# Side-chain swaps in a minibinder against a CGNR zinc finger protein

The target was a zinc finger CGNR domain-containing protein from Actinomycetes, possibly a single domain of it: MHVNPYGRPLLDNVIDLLNRPPTGIEDIAARWVAVGMPLENEAREGDAALVRDYLRGWRRLVDAEDEPARVAVLNALLTRYAGPPTVTDHDGSGWHLHYRPDGAGLGAVLAASTTVAAAQHLTAHGMRRLGRCALPECGDAYVDHSRPGRQRYCSHACANRDAVRRHRRAAREAGS

The starting binder was a helical miniprotein of 70 residues: SERERRKVRIFLGAVDIRLRKARPQDRFIYEELRAEILKDAPKLDNPEVVRTFSRLVKALKDEAERRRAQ

In silico complex, binder last:
Amino acid sequence: MHVNPYGRPLLDNVIDLLNRPPTGIEDIAARWVAVGMPLENEAREGDAALVRDYLRGWRRLVDAEDEPARVAVLNALLTRYAGPPTVTDHDGSGWHLHYRPDGAGLGAVLAASTTVAAAQHLTAHGMRRLGRCALPECGDAYVDHSRPGRQRYCSHACANRDAVRRHRRAAREAGS
Amino acid sequence: SERERRKVRIFLGAVDIRLRKARPQDRFIYEELRAEILKDAPKLDNPEVVRTFSRLVKALKDEAERRRAQ
Repeated sequence: MHVNPYGRPLLDNVIDLLNRPPTGIEDIAARWVAVGMPLENEAREGDAALVRDYLRGWRRLVDAEDEPARVAVLNALLTRYAGPPTVTDHDGSGWHLHYRPDGAGLGAVLAASTTVAAAQHLTAHGMRRLGRCALPECGDAYVDHSRPGRQRYCSHACANRDAVRRHRRAAREAGS
Repeated sequence: SERERRKVRIFLGAVDIRLRKARPQDRFIYEELRAEILKDAPKLDNPEVVRTFSRLVKALKDEAERRRAQ
């Protein structure tokens, strides 16, 4: 229920929030629901500020200069946003882990759940699974979910756009 | 109530996000969901209705995927 059973939706959501900053708590909540997460926690006005602060931490996570630095940022996020895990079955869906008490606001749940999802993904698949799009005019953050783990662009569209630009540059240099 | 109106705005916002990403052949599913949200607005303040909305979104996603596999 609250322990990242769908880690990828949480990671895709935070990347979207980072790349396209939310306009307020209703937008944050709409994106949360849109990626398939239940709206079980109240969306509070203070949650928008909480999420903005959280996203600053994610910028540091994405932009960390090396793996030890990224681990340090990840641990800081875990300490600040994820509470001690608890085991619960309060909604009858089976025993599972919570990282915030029941009744926490949406922003706190988002931050806790998403940080745990990031830790799980990066420890399972590698600390290099975060990056910025290699297309210079884009620069969007991304999480690498690919099987090879060698993603360089935030999207296929950006990859294709860069390939076309490289081809045109090579043609100009050959013709001059 | 204001809480109920806020939930309506949130769920309609989620539908709009899905519509922007939906293939043309799948858009009718999200239009139907929008109509249901507008019809049942007073119920959205109920936690059981909130879980029902989440189940409906999942069911519509699964149905859209099944139709795509034709």

The site centred on a target helix bearing acidic Glu26 and the small, nonpolar side chains of Ala29, Ala30, Val33 and Ala34, followed by a loop containing Leu39. Binder helix 1 laid Ile10, Phe11, Ala14 and Ile17 on this surface, with arginines making polar contacts at either end. Binder helix 3 added Val50 and Phe53.

All structures and outcomes here are model predictions, untested by experiment. Each design was made from, and compared with, the best one so far, called the reference. Swaps always refer to the binder.

## Design 1: G13F/I17M

G13F/I17M was predicted to bind better than the start and became the reference. Binder Gly13, lacking a side chain, had only grazed target Ala30, whereas phenylalanine rested on both Asp27 and Ala30. Methionine kept isoleucine's contacts with target Ala30, Arg31 and Ala34, and binder Lys61 gained one with target Val35. Covering more of the helix plausibly helped, though this pair alone could not apportion the credit.

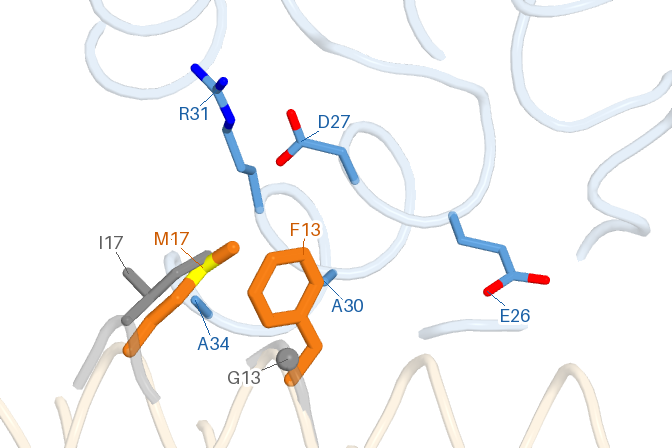
G13F and I17M beside target Asp27, Ala30, Arg31 and Ala34, with old side chains gray, new ones orange and target residues blue. Each close-up shows one of several predicted models, with close polar atoms joined by dashes; a bond that most other predictions lack is treated as absent in the text.

## Design 2: R6M/M17Y/K58R

R6M/M17Y/K58R was far inferior by the score and was dropped. Binder Arg6 had formed salt bridges with target Glu26 and Glu45 and a hydrogen bond to the Ala43 backbone; uncharged methionine merely leaned on Glu26. Tyrosine hydrogen-bonded to target Asp16 but left Ala30 and Ala34, while binder Arg58 reached target Tyr6 and the Pro5 backbone. The new contacts apparently could not repay the losses.

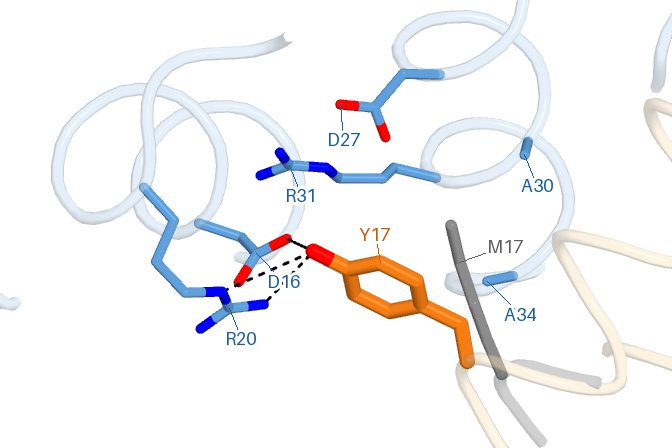
M17Y among target Asp16, Ala30, Arg31 and Ala34.

## Design 3: R18Q/R55K/K61R

By the model, R18Q/R55K/K61R was much less likely to bind than the reference. Glutamine lost arginine's hydrogen bond to the backbone of target Ala34, and binder Lys55 made no lasting contact. Although binder Arg61 touched target Ala34 and Val35, binder Ala14 and Met17 both came away from Ala34, suggesting that this end of helix 1 had loosened.

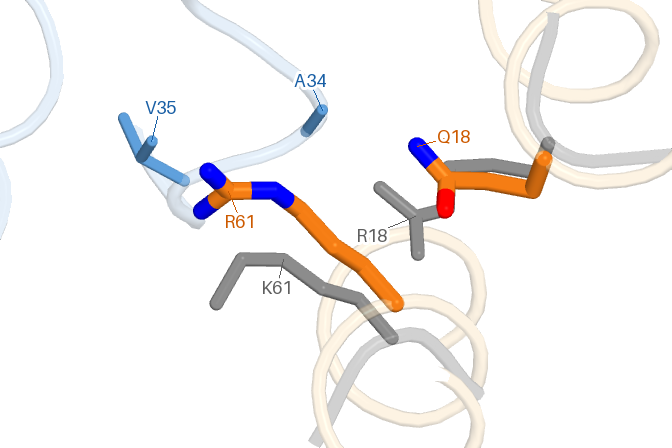
K61R and R18Q near target Ala34 and Val35, with the old binder superimposed on the new pose.

## Design 4: R6M/M17V/R51Q

R6M/M17V/R51Q was predicted to bind far worse. The binder could not be placed reliably, leaving only the old contacts as a guide. The swaps removed the positive charge facing target Glu26 and Glu45, shortened the side chain over Ala30, Arg31 and Ala34, and replaced an arginine lying against target Asp91. Any of these could have contributed.

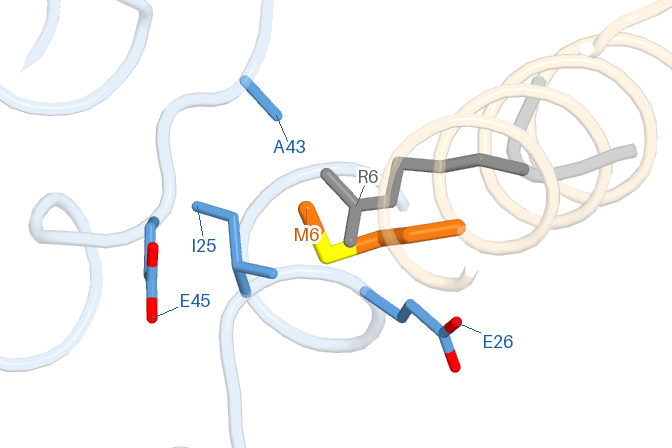
R6M with target Ile25, Glu26, Ala43 and Glu45.

## Design 5: I10V/K61Y

The I10V/K61Y design was inferior by the score, so the reference stood. Valine, one carbon smaller than isoleucine, touched target Ala30 but no longer reached Leu39, and binder Arg6 lost its backbone bond to target Ala43. Tyrosine kept target Val35 while adding Pro9 and a hydrogen bond to Asp12. Like charges also drew close: binder Glu65 to target Asp12, and binder Arg68 to target Arg8. Lost contacts or repulsion may have outweighed the additions.

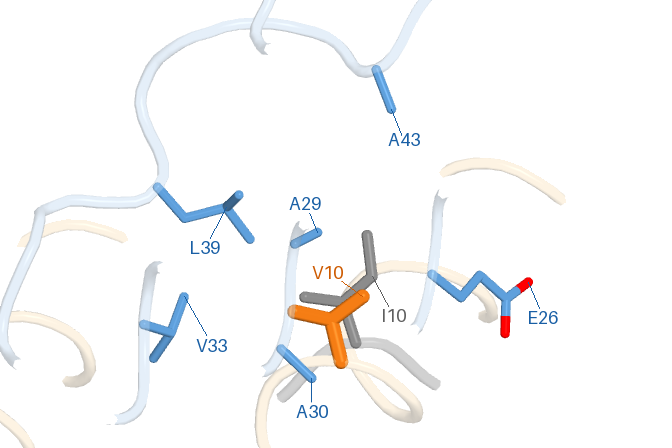
I10V facing target Glu26, Ala29, Ala30 and Leu39.

## Design 6: R9T/F13L/A14T

With R9T/F13L/A14T, the binder was far less likely to bind, by the model, and had no dependable position on the target. Binder Arg9 had paired with target Glu26, and Phe13 had covered target Asp27 and Ala30. Binder Ala14 had nestled against target Ala30, Val33 and Ala34, where a branched, polar threonine may not have fitted.

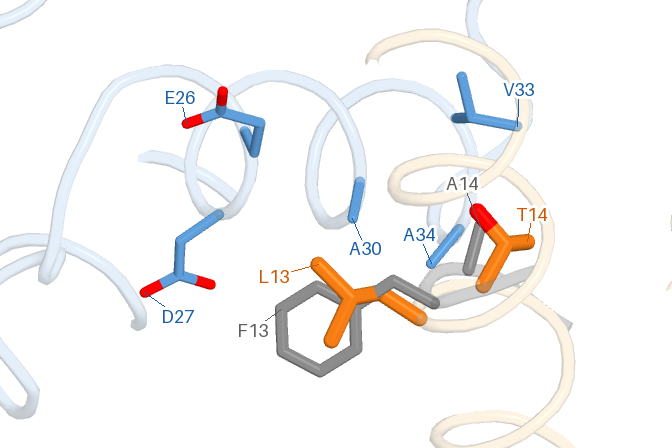
A14T and F13L alongside target Asp27, Ala30, Val33 and Ala34.

## Design 7: F13G

On its own, F13G was predicted to bind worse, and phenylalanine stayed. Removing the ring reduced the packing on target Asp27 and Ala30 to a faint touch on Ala30. Because nothing else was swapped, this isolated a benefit of binder Phe13 in this reference, probably from the surface it buried.

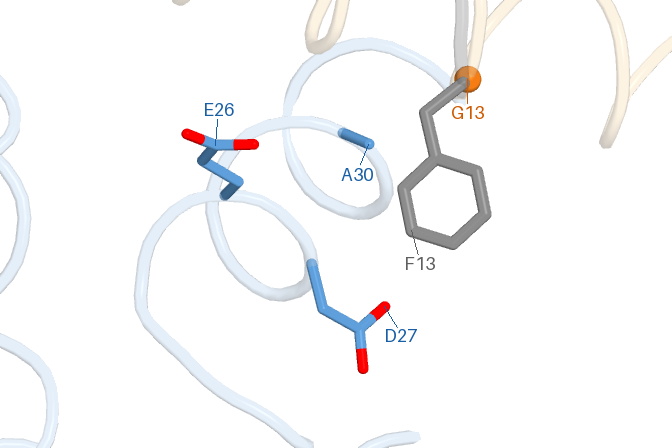
F13G next to target Glu26, Asp27 and Ala30.

## Design 8: L44F

L44F was superior by the score and joined G13F/I17M in the reference. Position 44 lay on binder helix 2, where neither leucine nor phenylalanine made a consistent contact with the target. An effect on the binder's own fold was possible, but the interface did not explain the gain.

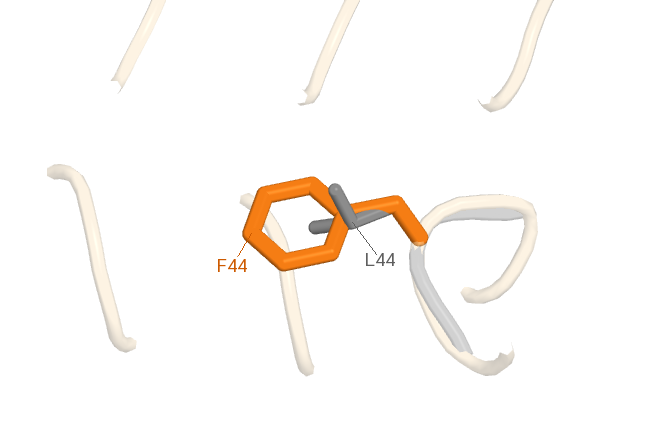
L44F, with no target residue near enough to be drawn.

## Design 9: M17F/K58Y

Against the new reference, M17F/K58Y was predicted to bind much worse. Phenylalanine retained target Ala34 but gave up Ala30 and Arg31, while tyrosine sat on target Gly36 as lysine had. Binder Phe13 also left target Ala30, and binder Arg18 lost its backbone hydrogen bond. As in design 2, a rigid ring at position 17 may have followed the helix surface less well than an aliphatic chain.

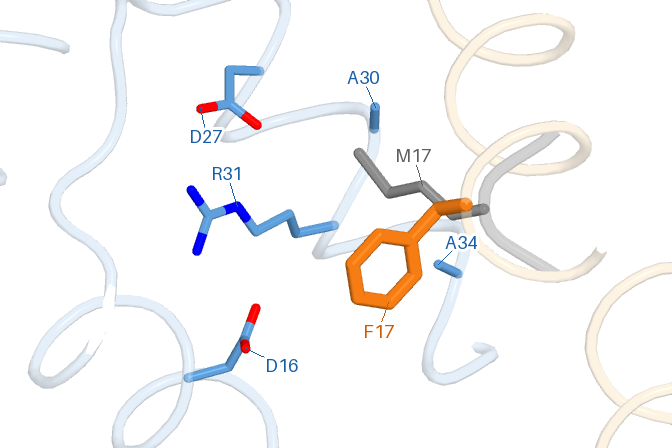
M17F near target Ala30, Arg31 and Ala34.

## Design 10: V50F

The single swap V50F was far inferior by the score. Valine on binder helix 3 had rested against target Leu39; phenylalanine met Pro38 instead. Binder Ser54 lost both its packing on target Pro38 and its hydrogen bond to the Leu39 backbone, and binder Arg18 stopped packing against target Ala34. The extra bulk seemed to shift helix 3 out of its seat on the loop.

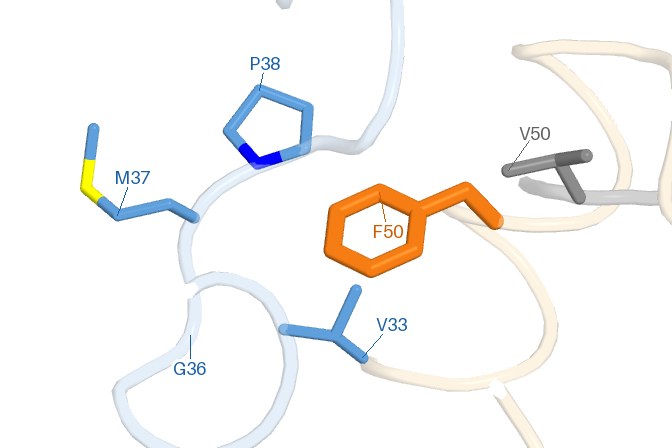
V50F by target Val33, Gly36, Met37 and Pro38, with the old binder overlaid on the new pose.

## Design 11: I10V/F11R/A14I

I10V/F11R/A14I was much less likely to bind, by the model, and yielded no trustworthy complex. The original residues had together covered target Ala29, Ala30, Val33, Ala34 and Leu39. Shrinking one, charging another and enlarging the third probably spoiled this nonpolar core, since burying a charge without a partner is costly.

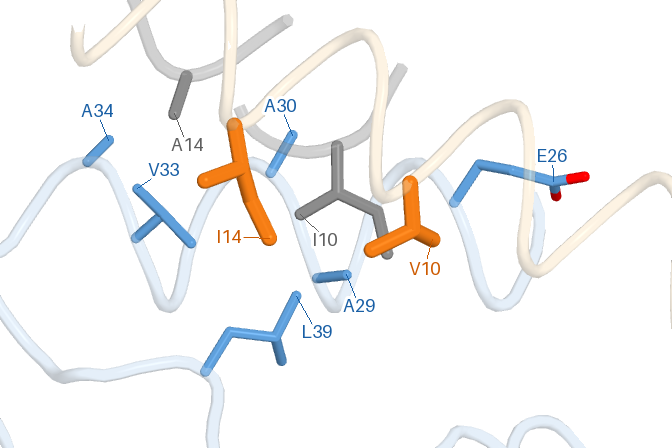
I10V and A14I against target Ala29, Ala30, Val33, Ala34 and Leu39.

## Design 12: F13G/R18Q/S54W

By the score, F13G/R18Q/S54W was greatly inferior. Glycine scarcely met target Ala30, and glutamine kept the backbone bond to target Ala34 without the packing. Tryptophan traded serine's hold on target Pro38 and Leu39 for packing and a backbone bond at Val33. Binder Val57, Lys58 and Lys61 all lost contacts, as though the large ring had propped helix 3 away.

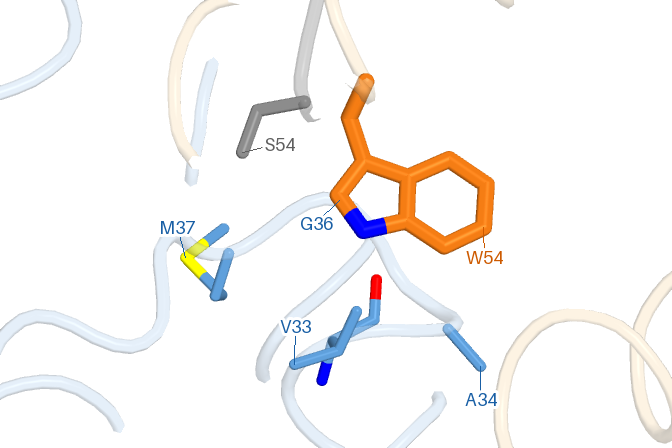
S54W near target Val33, Ala34, Gly36 and Met37, with the old binder fitted onto the new pose.

## Design 13: I10K/R55P

I10K/R55P was predicted to bind far worse, and its placement was uncertain. Lysine brought a charge to where isoleucine had lain against target Glu26, Ala29, Ala30 and Leu39, a mostly nonpolar patch. Binder Arg55 had no stable target partner, but proline lacks the backbone hydrogen that a helix needs and could have distorted helix 3.

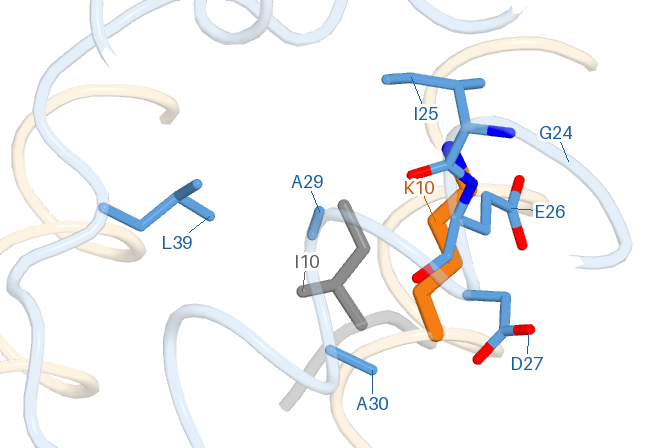
I10K among target Glu26, Ala29, Ala30 and Leu39, with the variant superimposed on the earlier design's pose.

## Design 14: R6K/A14I/R18Y

The model made R6K/A14I/R18Y far less likely to bind and settled on no convincing arrangement. The binder's arginines had tied helix 1 to target Glu26 and Ala43 at one end and Ala34 at the other. Both were replaced, while isoleucine may have crowded the space that binder Ala14 occupied between them.

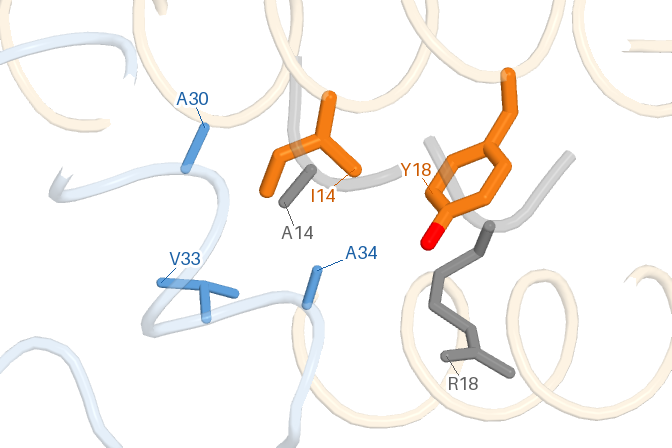
A14I and R18Y over target Ala30, Val33 and Ala34.

## Design 15: F13G/M17L/K61Y

F13G/M17L/K61Y was more likely to bind, by the model, and became the reference, with L44F retained. Leucine preserved the contacts with target Ala30, Arg31 and Ala34. Where lysine had met only target Val35, tyrosine also lay on Pro9 and hydrogen-bonded to Asp12. Binder positions 10 and 13 both lost packing on target Ala30, and the like-charge pairs of design 5 returned.

Since F13G alone had been unfavorable, the gain probably came from leucine, tyrosine or their combination. K61Y had now appeared in both a losing and a winning design, a reason to be cautious about judging a swap by its group.

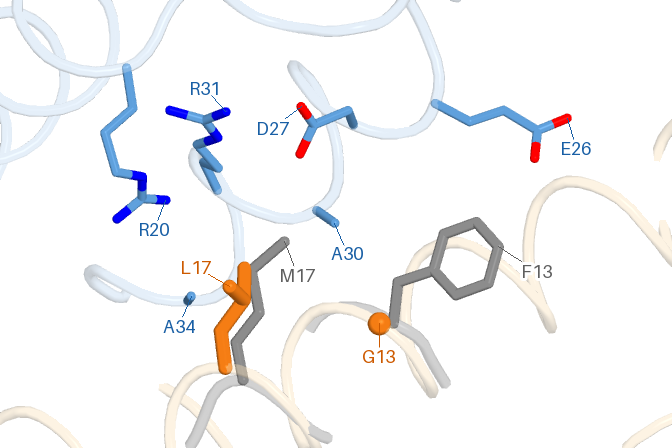
M17L and F13G beside target Asp27, Ala30, Arg31 and Ala34.

## Design 16: A14L

A14L alone was far inferior by the score, with no reliable docking. Alanine's methyl group had fitted against target Ala30, Val33 and Ala34, and the helices presumably lay too close to admit leucine. This agreed with the threonine and isoleucine designs, this time with no accompanying swap to share the blame.

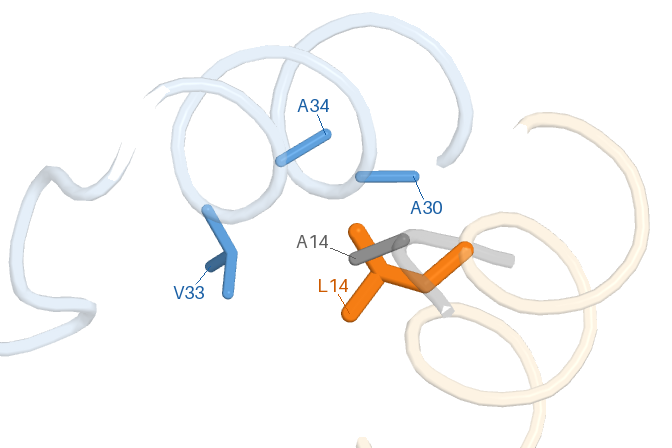
A14L facing target Ala30, Val33 and Ala34.

## Design 17: R3H/G13M

R3H/G13M was predicted to bind about as well as the reference and was not carried forward. Histidine gave up arginine's salt bridge with target Glu42. Methionine spread over target Glu26, Asp27 and Ala30, which glycine had left largely uncovered, and binder Arg6 regained its backbone bond to target Ala43. The changes may have cancelled, or each may have mattered little.

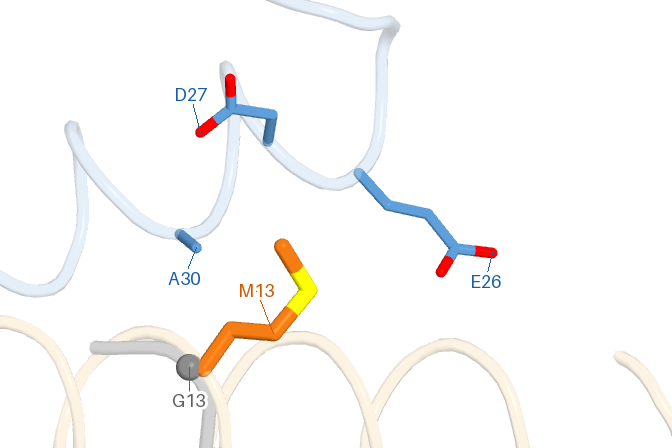
G13M with target Glu26, Asp27 and Ala30.

## Design 18: R6K/I10V/S54G

R6K/I10V/S54G was less likely to bind, by the model. Lysine kept the positive charge yet lost the salt bridge to target Glu26, valine held only target Ala29, and glycine released target Pro38 and Leu39. Binder Arg18 also lost its backbone bond to target Ala34. Each shorter residue appeared to fall short of its former partners.

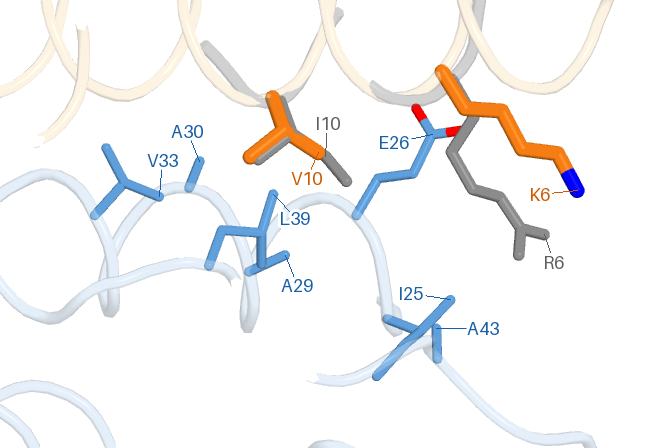
I10V and R6K near target Glu26, Ala29, Leu39 and Ala43.

## The best design

Design 15 finished best and was predicted to bind far better than the start, from which it differed by I17L/L44F/K61Y.

Its sequence was: SERERRKVRIFLGAVDLRLRKARPQDRFIYEELRAEILKDAPKFDNPEVVRTFSRLVKALYDEAERRRAQ

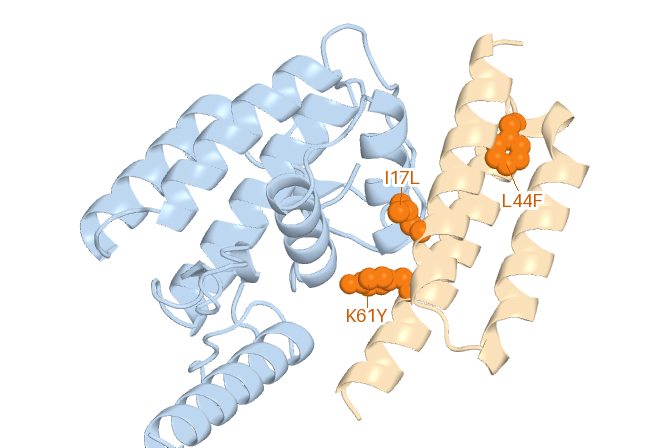
The whole final complex, with the target pale blue, the binder pale orange and side chains differing from the start as orange spheres.

## What this target wants from a binder

The predictions favored a close, nonpolar fit between binder helix 1 and the target surface from Ala29 to Leu39, carried by binder Ile10, Phe11, Ala14 and Leu17. The clearest preference was for alanine at 14, as every design with something larger there fared far worse. Isoleucine at 10 and leucine or methionine at 17 were also favored. Valine at either position, a ring at 17, or a charge at 10 or 11 appeared only in losing designs, though always with other swaps. Phenylalanine at 13 helped in one setting but was dispensable.

Around that core, the model favored long, positive side chains: binder Arg6 and Arg9 for target Glu26, and binder Arg18 for the backbone of target Ala34. None of these was swapped alone, so their individual worth remained an inference.

On binder helix 3, the predictions favored compact Val50 and Ser54 against the target loop at Pro38 and Leu39, and accommodated a tyrosine at 61 reaching target Pro9, Asp12 and Val35. Binder Phe44 helped from outside the interface. The changes to avoid, by these predictions, were added bulk at 14, 50 and probably 54, charge in the nonpolar core, proline within a helix, and loss of the arginines flanking the core.